# Nanobody mutations against a RelE/ParE family toxin

Target, a type II toxin-antitoxin system RelE/ParE family toxin from Acidobacteriota: MATHLIYEGRLFKIYAWKEKDSCQVLDFLSKLDEESNNDSKRLVYLIQRTASVGIIKNERQSRLLENGIYEFKAPNTSRILYFFDKGSIIICTHGFGGKHGAGKTVKKEIERATEIKDRYLRGKNDVKNKKQK

Starting nanobody: QVQLVESGGGLVQAGGSLRLSCAASGRTHSIFRMGWFRQAPGKERESVAAIRVFSGKTHYADSVKGRFTISRDNSKNTVYLQMNSLKPEDTAVYYCAARDLFLISDPGEYDYWGQGTQVTVSS

Folding the sequences together gives this model.
Amino acid sequence: MATHLIYEGRLFKIYAWKEKDSCQVLDFLSKLDEESNNDSKRLVYLIQRTASVGIIKNERQSRLLENGIYEFKAPNTSRILYFFDKGSIIICTHGFGGKHGAGKTVKKEIERATEIKDRYLRGKNDVKNKKQK
Amino acid sequence: QVQLVESGGGLVQAGGSLRLSCAASGRTHSIFRMGWFRQAPGKERESVAAIRVFSGKTHYADSVKGRFTISRDNSKNTVYLQMNSLKPEDTAVYYCAARDLFLISDPGEYDYWGQGTQVTVSS
Repeated sequence: MATHLIYEGRLFKIYAWKEKDSCQVLDFLSKLDEESNNDSKRLVYLIQRTASVGIIKNERQSRLLENGIYEFKAPNTSRILYFFDKGSIIICTHGFGGKHGAGKTVKKEIERATEIKDRYLRGKNDVKNKKQK
Repeated sequence: QVQLVESGGGLVQAGGSLRLSCAASGRTHSIFRMGWFRQAPGKERESVAAIRVFSGKTHYADSVKGRFTISRDNSKNTVYLQMNSLKPEDTAVYYCAARDLFLISDPGEYDYWGQGTQVTVSS
């Protein structure tokens, strides 16, 4: 239950959620890059822009979904979900590609991101409590 | 902003082993892939092995598969190339390379390169 700093901008520090020895966001972006899918460049740009300039107003590129979960969205339907934390911090939970199913996948991905957010916040409290001893 | 420094090259007899190291320093947190390349005299530089920094997934050239192993120390931004059962045709300058998430202008290209380390395999 850890985070990995991926970009430090003037307004925000952007982290990716890390599970043990795995960082799904960076692996997802690496896979897009290896496949020559330009969504990797677009998602990286959106991360940099948000960290440097702030919240993106163009809802085709980023928007609030639910439970405090936002999305970065690239033209070939790749997305990275993220949420804000205090101290000018953004946590990217995971990335996923556009799937052509019967309208099912976005809700499940929001639920996944919400669970990661809850685990992140619970983990912060556990570390703080241990240091107070 | 990232510097790559190779070490571990040298002269070794055929059938022997060497371990190359590549230490990355500077702003390394956006490095997501690292690899080893080699260039023999009069030949084009070729990919030898690559590793995804976080998942640890690896790829090898057919000519070294089963003999070479790429690995990474998760805590140090250091990658290794363990070279076993060395052959004279493995003689080359070996280069470490890294791909930065935020410098991807062309897919598949590497953004940072080391100066190289010589590996010489004698008969």

The site combined a target strand (His4 to Tyr7), neighbouring loops and a helical surface spanning Leu26 to Gln48. Initially, binder Phe54 and Phe102 covered largely hydrophobic patches, while binder Arg33, Arg52 and Arg99 formed salt bridges with target Asp33 or Glu34. Numbering is sequential along each chain, not by an antibody scheme.

All structures and outcomes here were computed, and none was checked by experiment. Each mutant was compared with the parent sequence, meaning the best design at that point.

## His29→Met, Asp106→Pro, Pro107→Ile

Predicted affinity increased, and this mutant became the parent sequence. In CDR3, Pro107 had rested on target Ser36, whereas isoleucine also reached Asp33 and Asn37. Pro106, like the aspartate, only grazed target Lys41. In CDR1, Met29 kept the backbone hydrogen bond to target His4 and contact with Leu5, but not Ile6. Broader packing at 107 plausibly helped, though no mutation was tested alone.

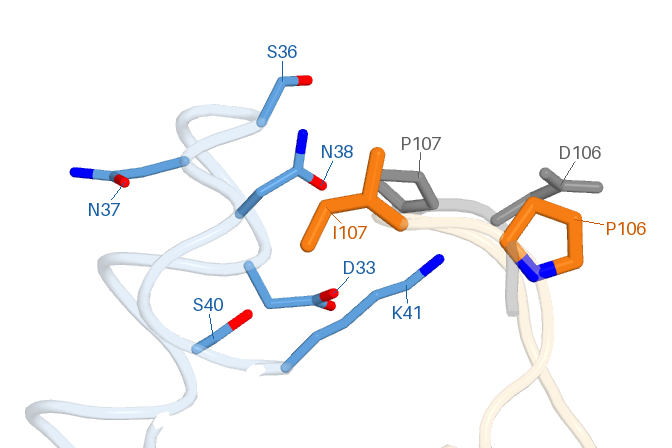
Pro107→Ile and Asp106→Pro near target Asp33, Ser36, Asn37 and Lys41, with old side chains gray, new ones orange and target residues blue. The close-ups each come from a single predicted structure, whose polar contacts are dashed; the discussion ignores those that don't recur across predictions.

## Ser55→His

This CDR2 mutation lowered predicted affinity and was dropped. Serine had hydrogen-bonded to target Asp27, whereas histidine merely lay against it, and binder Arg33 stopped packing on target Glu34. The ring may have been too bulky here.

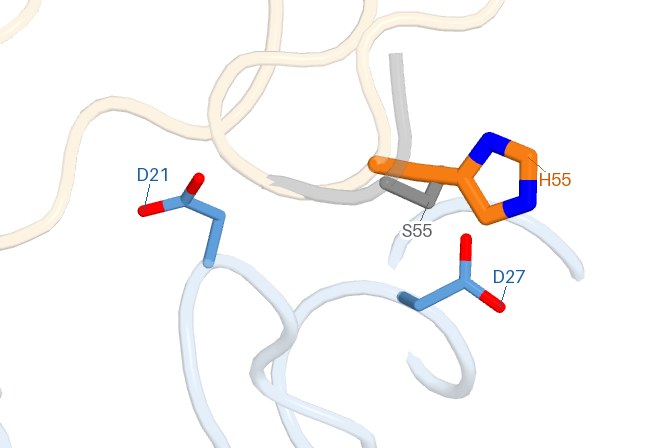
Ser55→His with target Asp21 and Asp27.

## Phe32→Thr, Val53→Leu, Ser105→Gly

Predicted affinity was higher, so all three mutations were kept. Thr32 in CDR1 contacted target Leu26 instead of Ser30, Leu53 brushed target Asp21, and Gly105 made a backbone hydrogen bond to target Lys41.

Binder Arg52 gained a salt bridge to target Asp27, and binder Phe54 a main-chain hydrogen bond with target Cys23, although some other contacts disappeared. The smaller residues may have let the loops settle differently, but their contributions could not be separated.

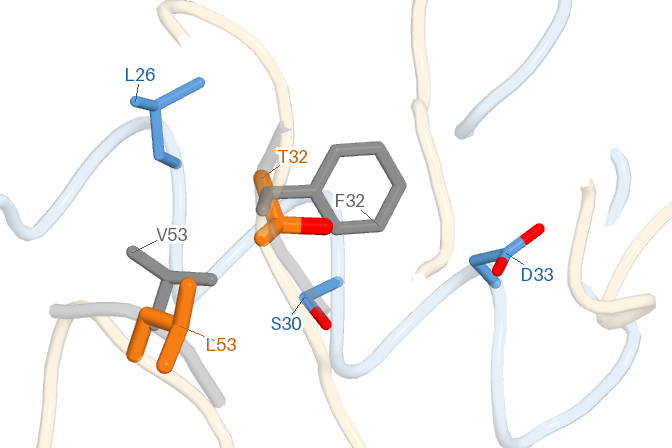
Phe32→Thr and Val53→Leu with target Leu26, Ser30 and Asp33.

## Leu53→Tyr, Phe54→Leu, Leu101→Trp

Predicted affinity fell sharply, and the parent sequence stood. Phe54 had covered target His4, Cys23 and Leu26, while Leu101 had lain against target Leu29, Ser30 and Asp33. The mutant could not be placed reliably, so its contacts offered no explanation.

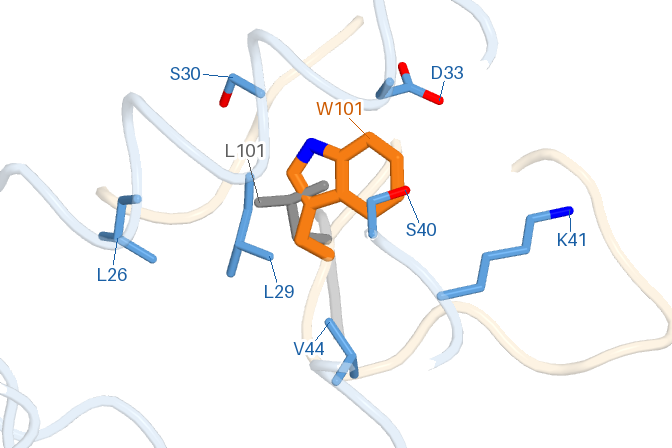
Leu101→Trp with target Leu29, Ser30, Asp33 and nearby residues.

## Ser55→Ala

Alanine left predicted affinity essentially unchanged and was not adopted. It still touched target Asp27 but lost the hydrogen bond, and binder Arg52 came near the like-charged target Lys31. The hydroxyl therefore seemed dispensable, suggesting that histidine's problem had been size.

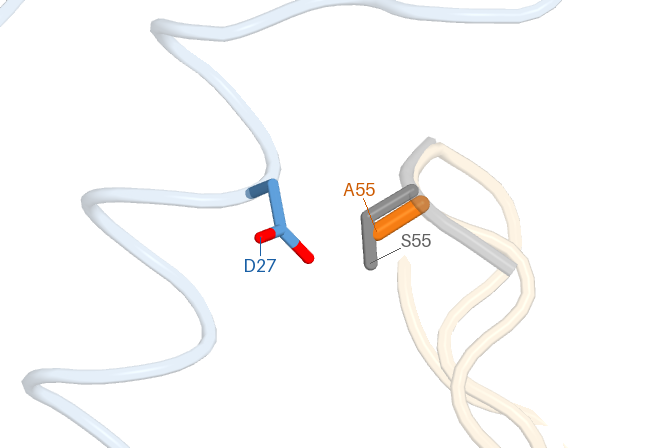
Ser55→Ala beside target Asp27.

## Thr32→Ser, Arg52→Phe, Gly105→Ala

This mutant had much lower predicted affinity and was discarded. Arg52 had bridged target Asp27 and Glu34, but phenylalanine only packed against Glu34, and binder Arg33 lost its own salt bridge to that residue. Ser32 left target Leu26, while Ala105 preserved the backbone bond to target Lys41. Lost charge pairing was a likely, though not isolated, cause.

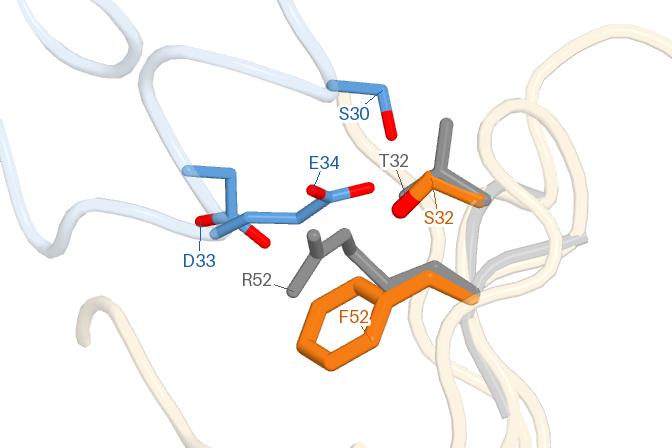
Arg52→Phe and Thr32→Ser with target Ser30, Asp33 and Glu34, the old binder overlaid on the new pose.

## Phe54→Leu, Ser55→Gly, Leu101→Lys

A large decrease in predicted affinity ruled out this combination. No dependable binding mode emerged to compare with the old contacts at target Cys23, Asp27 and Leu29. Lysine would have brought a charge to a partly hydrophobic spot, but Phe54→Leu, shared with the earlier unplaced mutant, was also suspect.

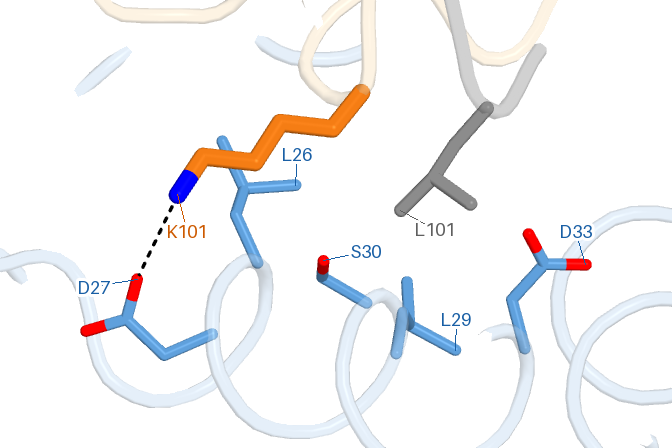
Leu101→Lys with target Leu26, Asp27, Leu29, Ser30 and Asp33.

## Leu101→Ile

With this CDR3 mutation, predicted affinity increased, and Ile101 joined the parent sequence. Isoleucine stayed against target Leu29 and Asp33 but gave up Ser30. The contacts did not explain the gain, although β-branching may have improved the fit or steadied the loop.

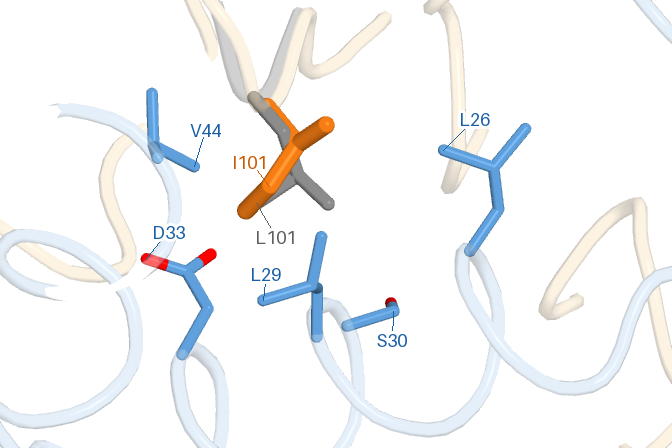
Leu101→Ile with target Leu26, Leu29, Ser30, Asp33 and Val44.

## Thr32→Phe, Arg52→Tyr, Gly105→Pro

Predicted affinity dropped steeply, and none of these was kept. Tyr52 hydrogen-bonded to target Asp33 but could not replace arginine's salt bridges. Phe32 lay on target Ser30 and Asp33 instead of Leu26, and Pro105, which has no backbone NH, lost target Lys41. The nanobody shifted, and its Met29 lost the hydrogen bond and Leu5 and Ile6 packing along the target strand. Any of the mutations could have contributed.

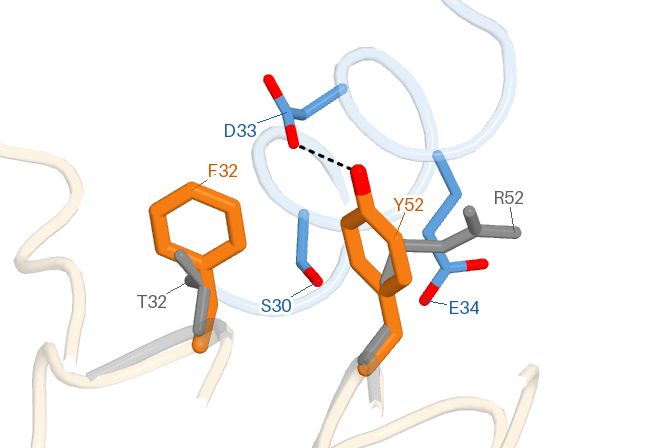
Arg52→Tyr and Thr32→Phe with target Ser30, Asp33 and Glu34, the old binder overlaid on the new pose.

## Arg33→Met, Phe54→Leu, Phe102→Tyr

Predicted affinity was far below that of the parent sequence, which was retained. Neutral Met33 lost the salt bridges to target Asp33 and Glu34. In a displaced complex, Leu54 moved from target Cys23 to Ser30, Lys31 and Glu34. Tyr102 hydrogen-bonded to target His4 but left Tyr7, Val44 and Ile47. With several anchors disturbed, the cause remained ambiguous.

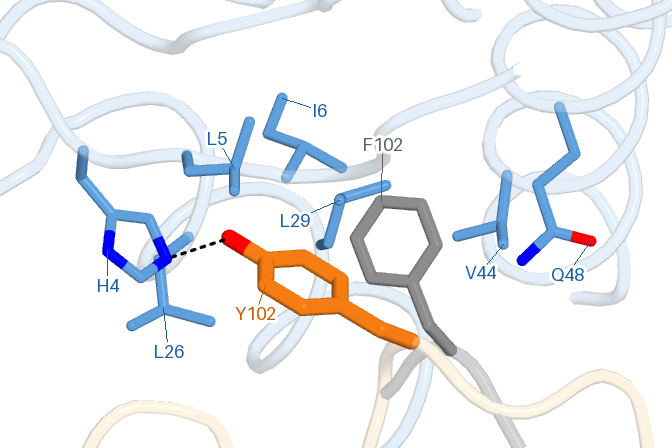
Phe102→Tyr with target His4, Ile6, Leu26, Val44 and Gln48.

## Phe54→Leu

Alone, this mutation greatly decreased predicted affinity and was rejected. Leucine touched target Leu26 and Asp27 but lost His4 and Cys23, including the main-chain hydrogen bond. Binder Arg52 also lost its salt bridge to target Asp27. Hydrophobicity was apparently insufficient, and this mutation may explain much of the decline in earlier mutants carrying it.

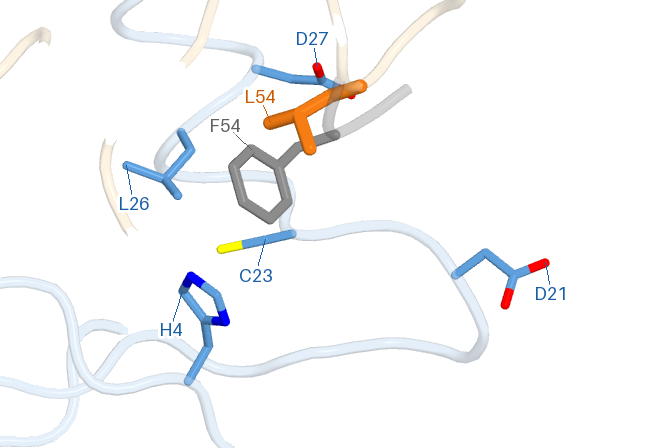
Phe54→Leu with target His4, Cys23, Leu26 and Asp27.

## Phe54→Gln

Predicted affinity held about level with glutamine, and the parent sequence kept Phe54. Gln54 lost target His4 but still packed on Cys23 and Leu26, hydrogen-bonding to Ser22 and the Cys23 backbone. Binder Lys76 gained a salt bridge to target Asp21. Engaging the target's Cys23 loop thus seemed to matter more than having an aromatic ring.

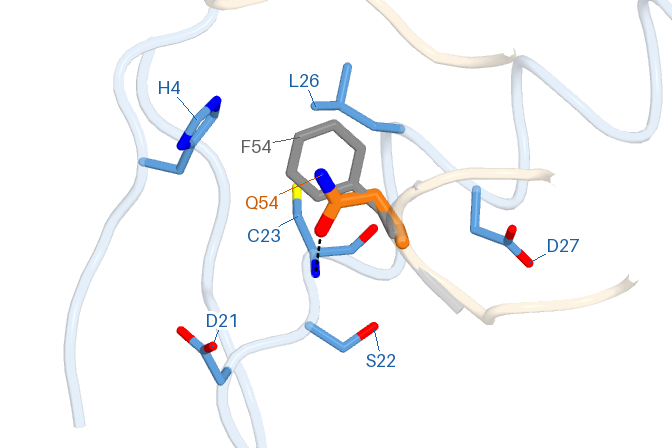
Phe54→Gln with target Asp21, Ser22, Cys23 and Leu26.

## Phe102→Arg, Pro106→Gly, Ile107→Ala

These CDR3 mutations gave far lower predicted affinity and were set aside. Phe102 had nestled among target Ile6, Tyr7, Val44, Ile47 and Gln48, whereas arginine only skimmed Val44 and Gln48. Gly106 made no lasting contact, and Ala107 lost isoleucine's hold on target Asp33 and Ser36 to Asn38. A charge probably suited the hydrophobic patch poorly, though lost packing at 107 may also have counted.

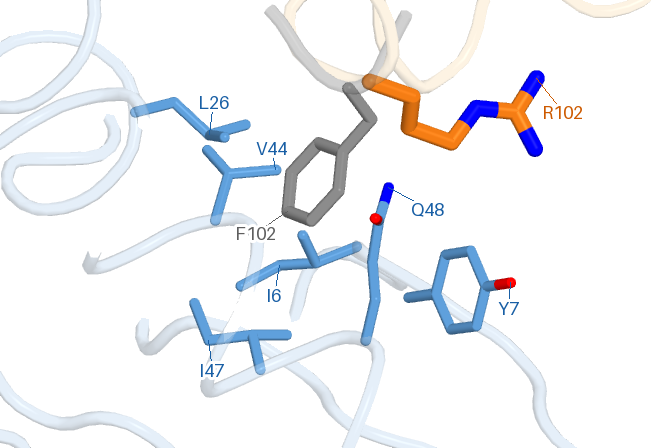
Phe102→Arg with target Ile6, Tyr7, Val44, Ile47 and Gln48.

## Arg52→Tyr, Phe54→Val, Arg99→His

Predicted affinity decreased greatly, leaving the parent sequence in place. Tyr52 packed on target Asp33 and Glu34 without salt bridges, and His99 traded a salt bridge with target Asp33 for a hydrogen bond to Lys41. Val54 left target Cys23 for Asp27 and Ser30 as the nanobody shifted. Losing both charge pairing and the loop contact plausibly unseated it.

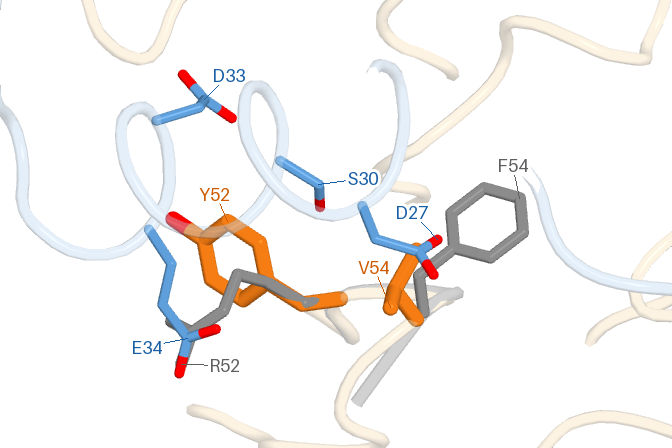
Phe54→Val and Arg52→Tyr with target Asp27, Ser30, Asp33 and Glu34, the old binder overlaid on the new pose.

## Met29→Ser, Thr32→Phe, Ile107→Pro

Predicted affinity was much lower, and the mutant was not kept. Ser29 retained the backbone bond to target His4 but no longer covered Leu5 and Ile6. Phe32 swapped target Leu26 for Leu29, Ser30 and Asp33, while binder Ile101 lost target Leu29 and Asp33, perhaps through crowding. Pro107 gave up target Asn37 and Asn38. The individual effects were unresolved.

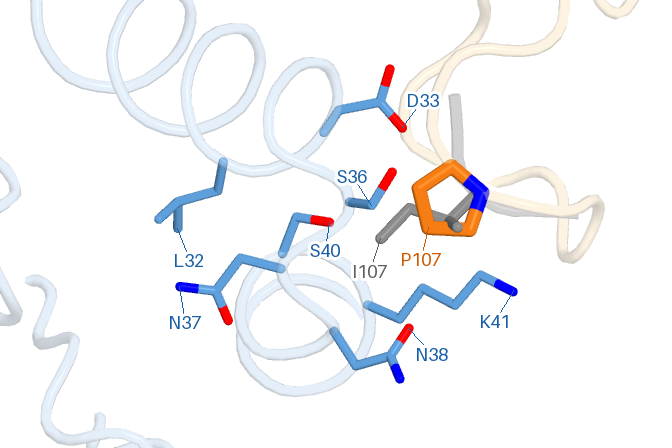
Ile107→Pro with target Asp33, Ser36, Asn37 and Asn38.

## The final design and what the target wants

The best design carried His29→Met, Phe32→Thr, Val53→Leu, Leu101→Ile, Ser105→Gly, Asp106→Pro and Pro107→Ile. Its interface was modelled confidently, with predicted affinity far above the start.

Final sequence: QVQLVESGGGLVQAGGSLRLSCAASGRTMSITRMGWFRQAPGKERESVAAIRLFSGKTHYADSVKGRFTISRDNSKNTVYLQMNSLKPEDTAVYYCAARDIFLIGPIGEYDYWGQGTQVTVSS

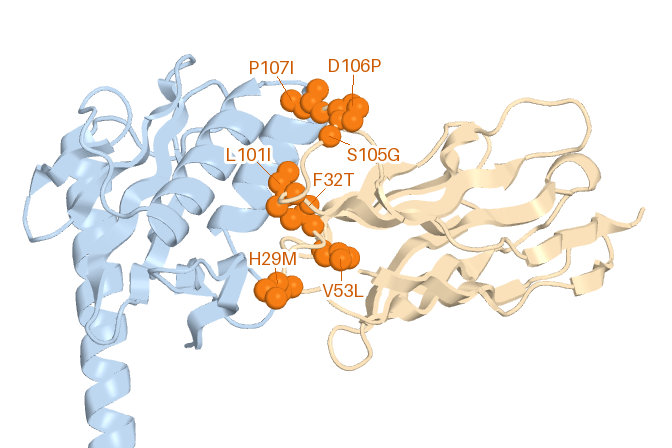
The final complex, with the target pale blue, the binder pale orange and side chains that differ from the start as orange spheres.

The predictions favored arginines at binder positions 33, 52 and 99 against target Asp27, Asp33 and Glu34, and Phe102 in the hydrophobic patch around target Ile6, Val44 and Ile47. They also favored Met29 along the target strand, compact Thr32, Gly105 near target Lys41, and Ile107 across the target's Ser36 loop. All these preferences came from combined mutations.

Single mutations gave firmer evidence. The models preferred isoleucine to leucine at binder position 101, a small serine or alanine at 55, and phenylalanine or glutamine at 54, where both held target Cys23 and Leu26. They argued against leucine at 54 and histidine at 55 and, more tentatively, against removing the arginines or placing a charge at 101 or 102.